Scientist: Which surface does this nanobody cover on its target, an Asp23/Gls24 family envelope stress response protein from the Terrabacteria group? Both chains are numbered sequentially.

Target: MVIAPRVLEVITGIAAAKVDGVHSLQNKRVADSWSKTSLNKGVYLETDDEGQVTADIYVYLEYGVNVPAVSMDIQRAVKTAVYNYAEVQVAAVNIHVS

Starting nanobody: QVQLVESGGGLVQAGDSLRLSCAASGRTDDDYLMGWFRQALGKEREFVAVILWAVGATYYTDSVKGRFTISRDNAKNTVYLQMNSLKPEDTAVYYCARQDDFSGPFFGGDKGYAYWGQGTQVTVSS

Colleague: Mostly one helix, from Arg6 to Lys18, plus nearby Leu25, Lys41 and Tyr85. Its exposed Val7, Val10, Ile11 and Ile14 form a hydrophobic strip. All structures and outcomes here are computed, with no laboratory measurement behind them.

Scientist: What happens in the first round, with D31Y+L52M?

Colleague: A large predicted loss. The binder's Asp31 in CDR1 and Leu52 in CDR2 both lie against target Val7, and Leu52 also meets Val10. The variant has no reliable pose, and neither change can be singled out.

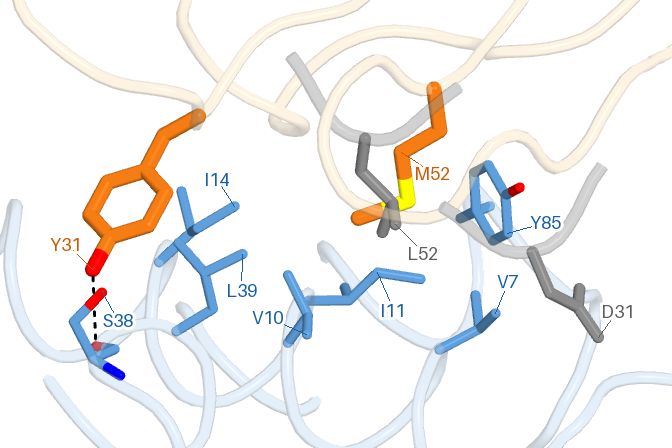
D31Y+L52M near target Val7 and Val10, with old side chains gray, new ones orange and target residues blue. Throughout, dashed lines are the polar contacts of just the one model drawn; the text goes by what most predictions agree on, which may be fewer bonds.

Scientist: And F102W, in CDR3?

Colleague: That gives a predicted loss. Phe102 rests on target Arg6, Val7 and Val10, with a backbone hydrogen bond to Arg6. Tryptophan gives up that bond and Val7, perhaps because its larger ring shifts the loop.

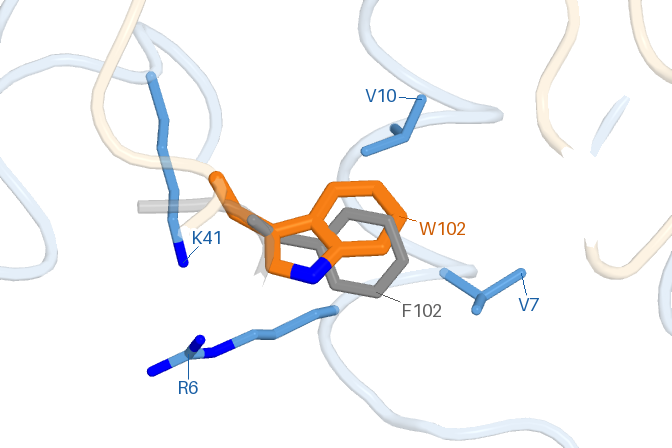
F102W beside target Arg6, Val7 and Val10.

Scientist: How does Y59E+P105L fare?

Colleague: The predicted loss is large. Tyr59 in CDR2 covers target Ala17 and Lys18, while Pro105 in CDR3 has no consistent partner. No dependable pose emerges. Trading a ring for a charge could cost packing, and removing proline could loosen the loop.

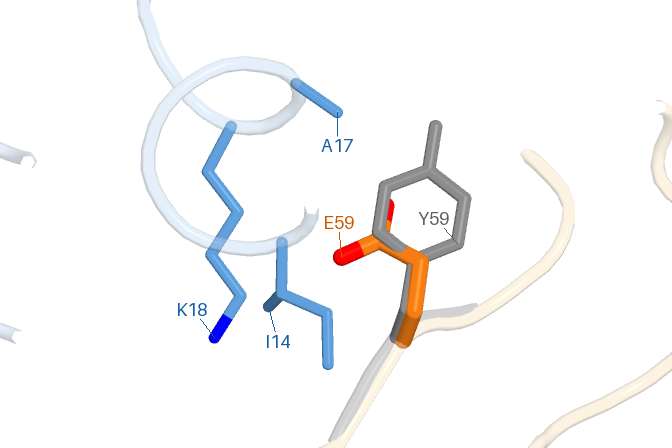
Y59E laid onto the earlier pose, near target Ala17 and Lys18.

Scientist: What about L52F+G104A+F106Y?

Colleague: Another large predicted loss. In CDR3, Gly104 only grazes target Ser38, but Phe106 lies across Glu9, Val10 and Lys41. All three changes add bulk, so crowding is plausible, though the pose is too uncertain to show it.

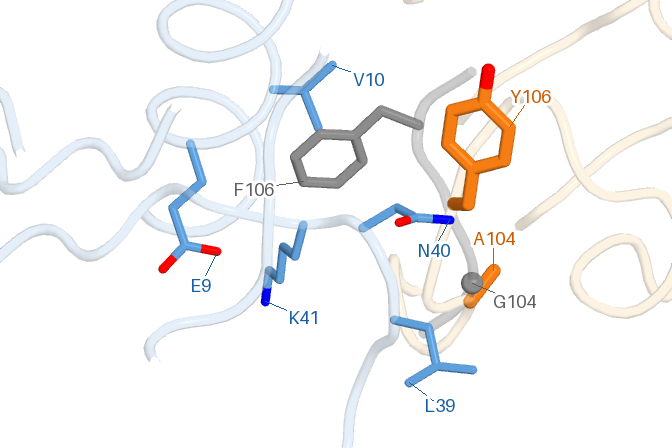
G104A and F106Y laid onto the earlier pose, near target Glu9, Val10 and Lys41.

Scientist: Next comes A57G+F102T.

Colleague: It brings a large predicted loss, with no trustworthy pose. Glycine removes the methyl that Ala57 in CDR2 sets against target Tyr85, and threonine puts a small polar group where Phe102 covers the valines. Both probably reduce hydrophobic burial.

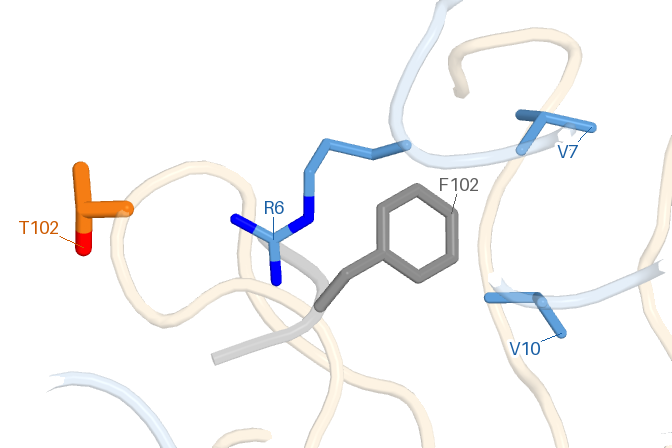
F102T laid onto the earlier pose, beside target Arg6, Val7 and Val10.

Scientist: And S103A alone, in CDR3?

Colleague: A predicted loss. Serine brushes target Arg6, Thr37 and Ser38, whereas alanine brushes Asn40. Such faint contacts don't explain the result.

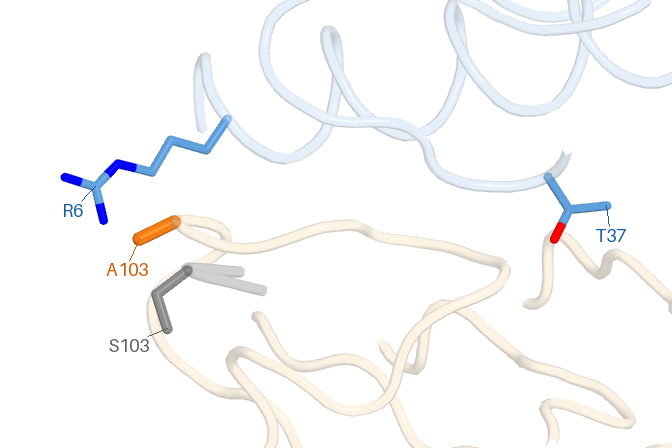
S103A near target Arg6 and Thr37.

Scientist: What does F102I+F106I+F107W do to CDR3?

Colleague: It comes out as a predicted loss. Ile102 keeps the packing but lacks the hydrogen bond, and Ile106 has no lasting contact. Phe107 spans target Gly13, Ile14, Ala17 and Leu25, yet tryptophan retains only Ala17. Binder Asp31 also leaves Val7, so the interface thins in several places.

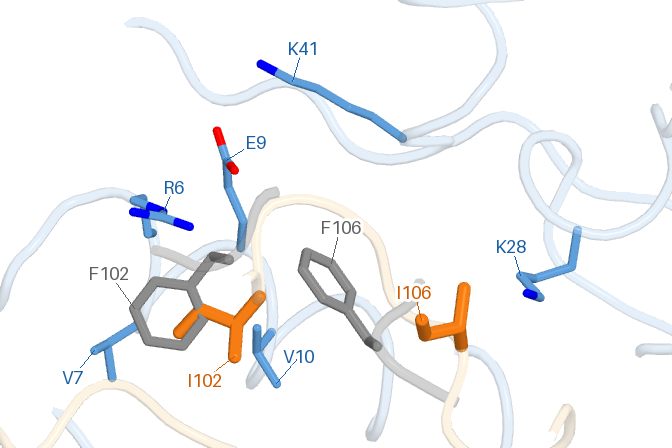
F102I and F106I near target Arg6, Val7, Glu9, Val10 and Lys41.

Scientist: How about A57L+F102L+G104T?

Colleague: A predicted gain, and this variant becomes the current lead. Leu57 keeps target Tyr85 and reaches Ile11 and Ile14 as well. Leu102 holds only Val10, without the hydrogen bond, and Thr104 finds no regular partner. Better coverage of the hydrophobic strip by Leu57 is a likely reason, but this round doesn't isolate it.

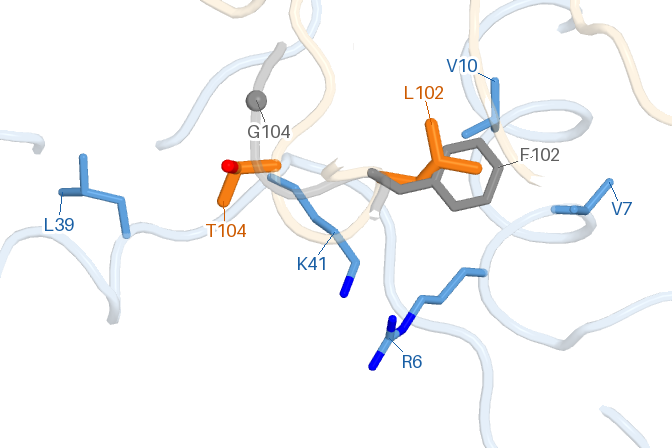
F102L and G104T near target Arg6, Val7, Val10 and Lys41.

Scientist: On that background, what comes of S103R+P105G?

Colleague: Essentially no predicted difference, so the current lead stays. Ser103 grazes target Lys41, and arginine makes no stable contact. Pro105 now rests on Val10, while glycine only skims Leu39, Asn40 and Lys41. Binder Phe107 also loses Ala17. The contacts don't reveal why this costs so little.

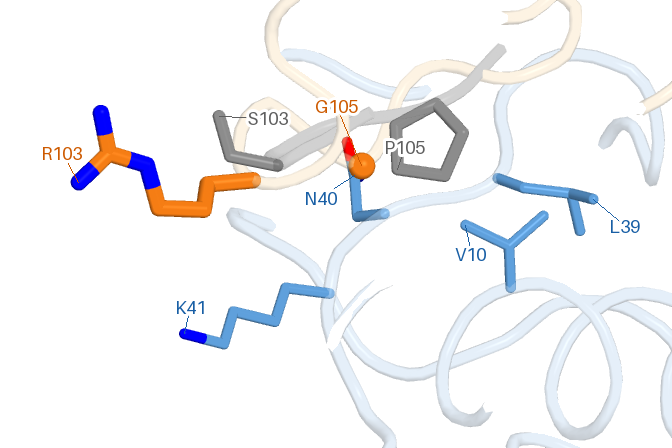
S103R+P105G near target Val10, Leu39, Asn40 and Lys41.

Scientist: And D31I+Y59F+L102T?

Colleague: A large loss is predicted, without a credible pose. The variant replaces the charge beside target Val7, removes the hydroxyl from the ring covering Ile14, Ala17 and Lys18, and shortens the side chain on Val10. Thr102 appears in a second poor variant, though again in company.

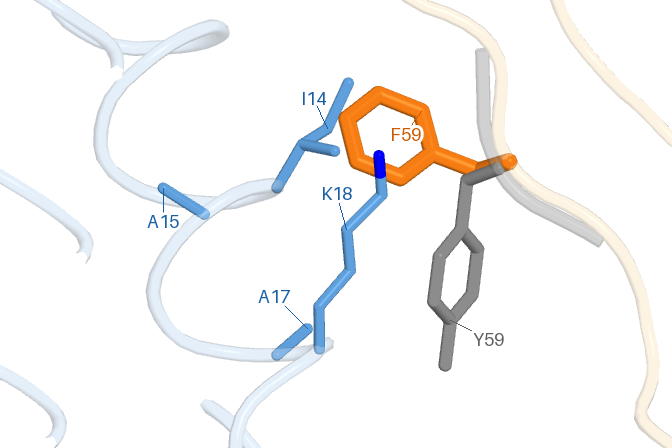
Y59F laid onto the earlier pose, near target Ile14, Ala17 and Lys18.

Scientist: What about L57Y+Y59W?

Colleague: That too is a large predicted loss. Leu57 and Tyr59 both touch target Ile14, so enlarging them together may overfill the space along the helix. The variant's placement is too doubtful to confirm that.

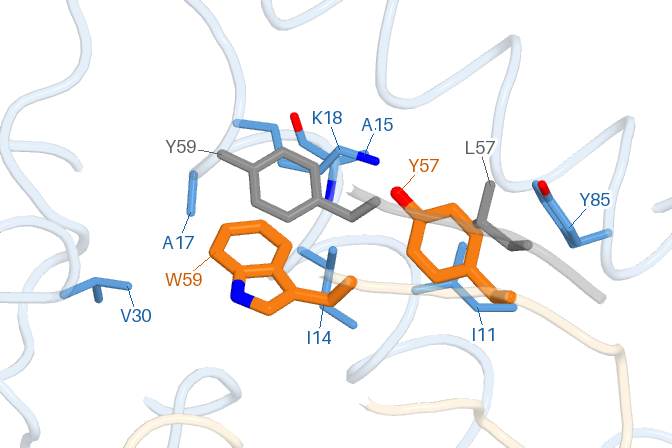
L57Y+Y59W near target Ile11, Ile14, Lys18 and Tyr85.

Scientist: How does S103R+G108R turn out?

Colleague: With a predicted gain, and both arginines join the current lead. Arg103 just brushes target Asn40. Gly108 in CDR3 has no settled contact, but arginine there hydrogen-bonds to the backbone of His23, on a target strand. Binder Leu52 loses Val7. The long hydrogen-bond donor at 108 may add an anchor beyond the helix, although it is never tested alone.

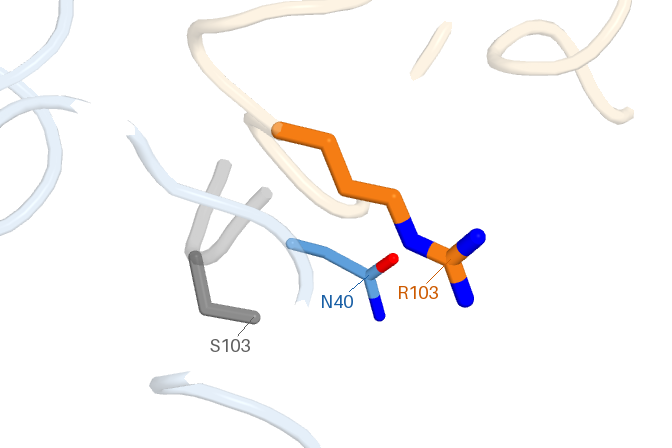
S103R beside target Asn40, with the old binder laid onto the new pose.

Scientist: And L52F by itself?

Colleague: A large predicted loss, this time attributable to one change. Leu52 sits on target Val10, and with phenylalanine no convincing pose is found. A rigid ring probably doesn't fit so close to the helix.

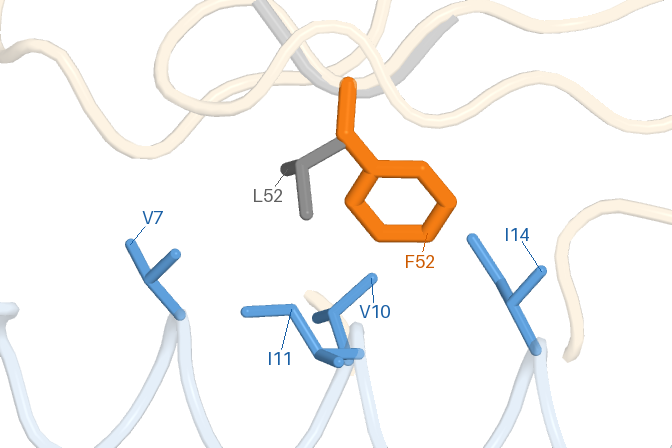
L52F laid onto the earlier pose, near target Val7, Val10 and Ile11.

Scientist: What does L57M do?

Colleague: It yields a predicted gain and is carried forward. Methionine keeps target Ile11, Ile14 and Tyr85 and adds Ala15, while binder Leu52 regains Val7. Its flexible, unbranched chain seems to reach farther between the helices than leucine does.

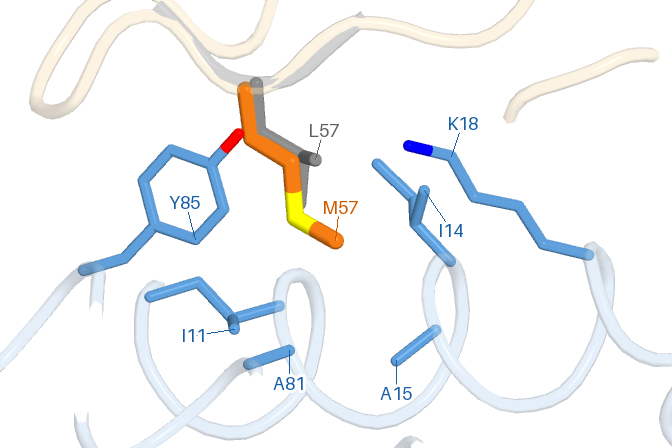
L57M among target Ile11, Ile14, Ala15 and Tyr85.

Scientist: And V55I+T104R?

Colleague: The outcome is a large predicted loss. Ile55 in CDR2 touches target Ile11 and Tyr85, just as valine does. In the current lead Thr104 nestles against Gly13 and Leu25, whereas arginine only grazes Lys41. Binder Phe107 picks up Gly13, and Leu52 loses Val7. A long, charged side chain may suit that shallow spot poorly, but Ile55 could share the blame.

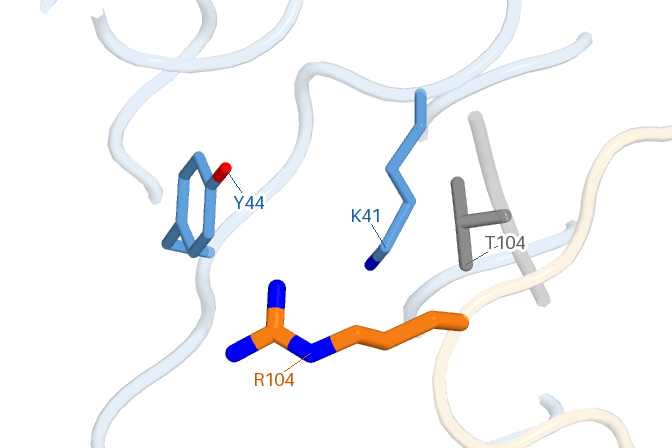
T104R near target Lys41 and Tyr44, with the old binder laid onto the new pose.

Scientist: What about L33M, in CDR1?

Colleague: A large predicted loss, with the pose left uncertain. Leu33 hardly meets target Val10, so direct contact doesn't account for it. It may help support the binding loops.

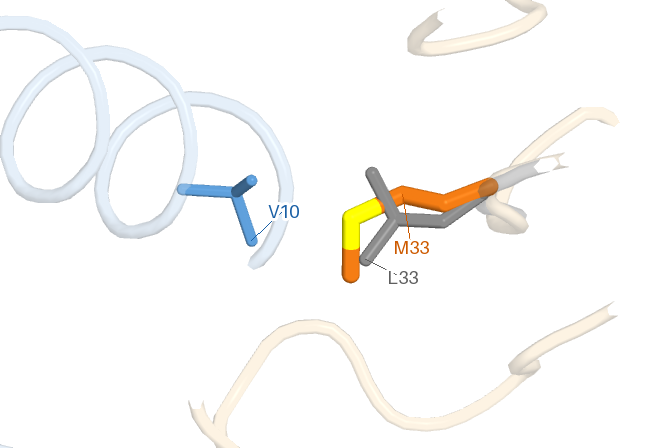
L33M laid onto the earlier pose, near target Val10.

Scientist: Which design is best overall?

Colleague: The one carrying A57M+F102L+S103R+G104T+G108R, a large predicted gain over the start, with a confidently modelled interface.

Its sequence: QVQLVESGGGLVQAGDSLRLSCAASGRTDDDYLMGWFRQALGKEREFVAVILWAVGMTYYTDSVKGRFTISRDNAKNTVYLQMNSLKPEDTAVYYCARQDDLRTPFFRGDKGYAYWGQGTQVTVSS

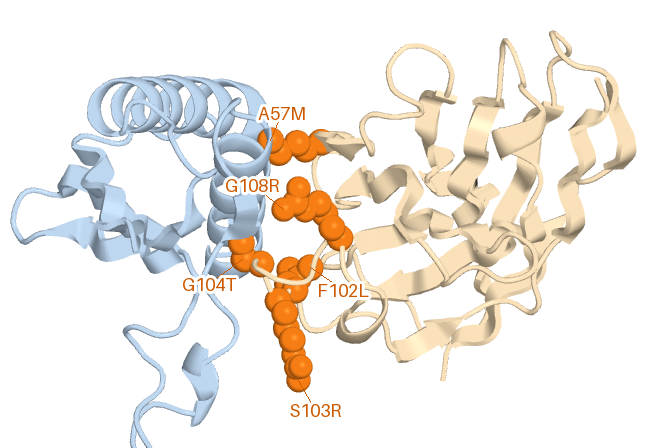
The whole final complex, with the target pale blue, the binder pale orange and the changed side chains as orange spheres.

Scientist: So what does this target want from a binder?

Colleague: The predictions favor closely fitted hydrophobic side chains along its helix. That means binder Leu52 and Leu102 over target Val7 and Val10, Val55 and a flexible Met57 against Ile11 and Tyr85, and the rings of Tyr59 and Phe107 over Ile14 and Ala17. Compact Thr104 sits against Gly13 and Leu25.

Hydrogen bonds secure the edges: backbone bonds link binder Asp101 to target Arg6 and binder Thr58 to Lys18, and Arg108 reaches the His23 backbone.

The predictions argue most clearly against phenylalanine at binder position 52, tryptophan at 102 and methionine at 33, and against swapping Ser103 for alanine. Threonine at 102, arginine at 104 and replacements for Tyr59 also look unfavorable, though only in combinations. Extra size appears to help where there is room, as at 57 and 108, and to hurt where the fit is already close.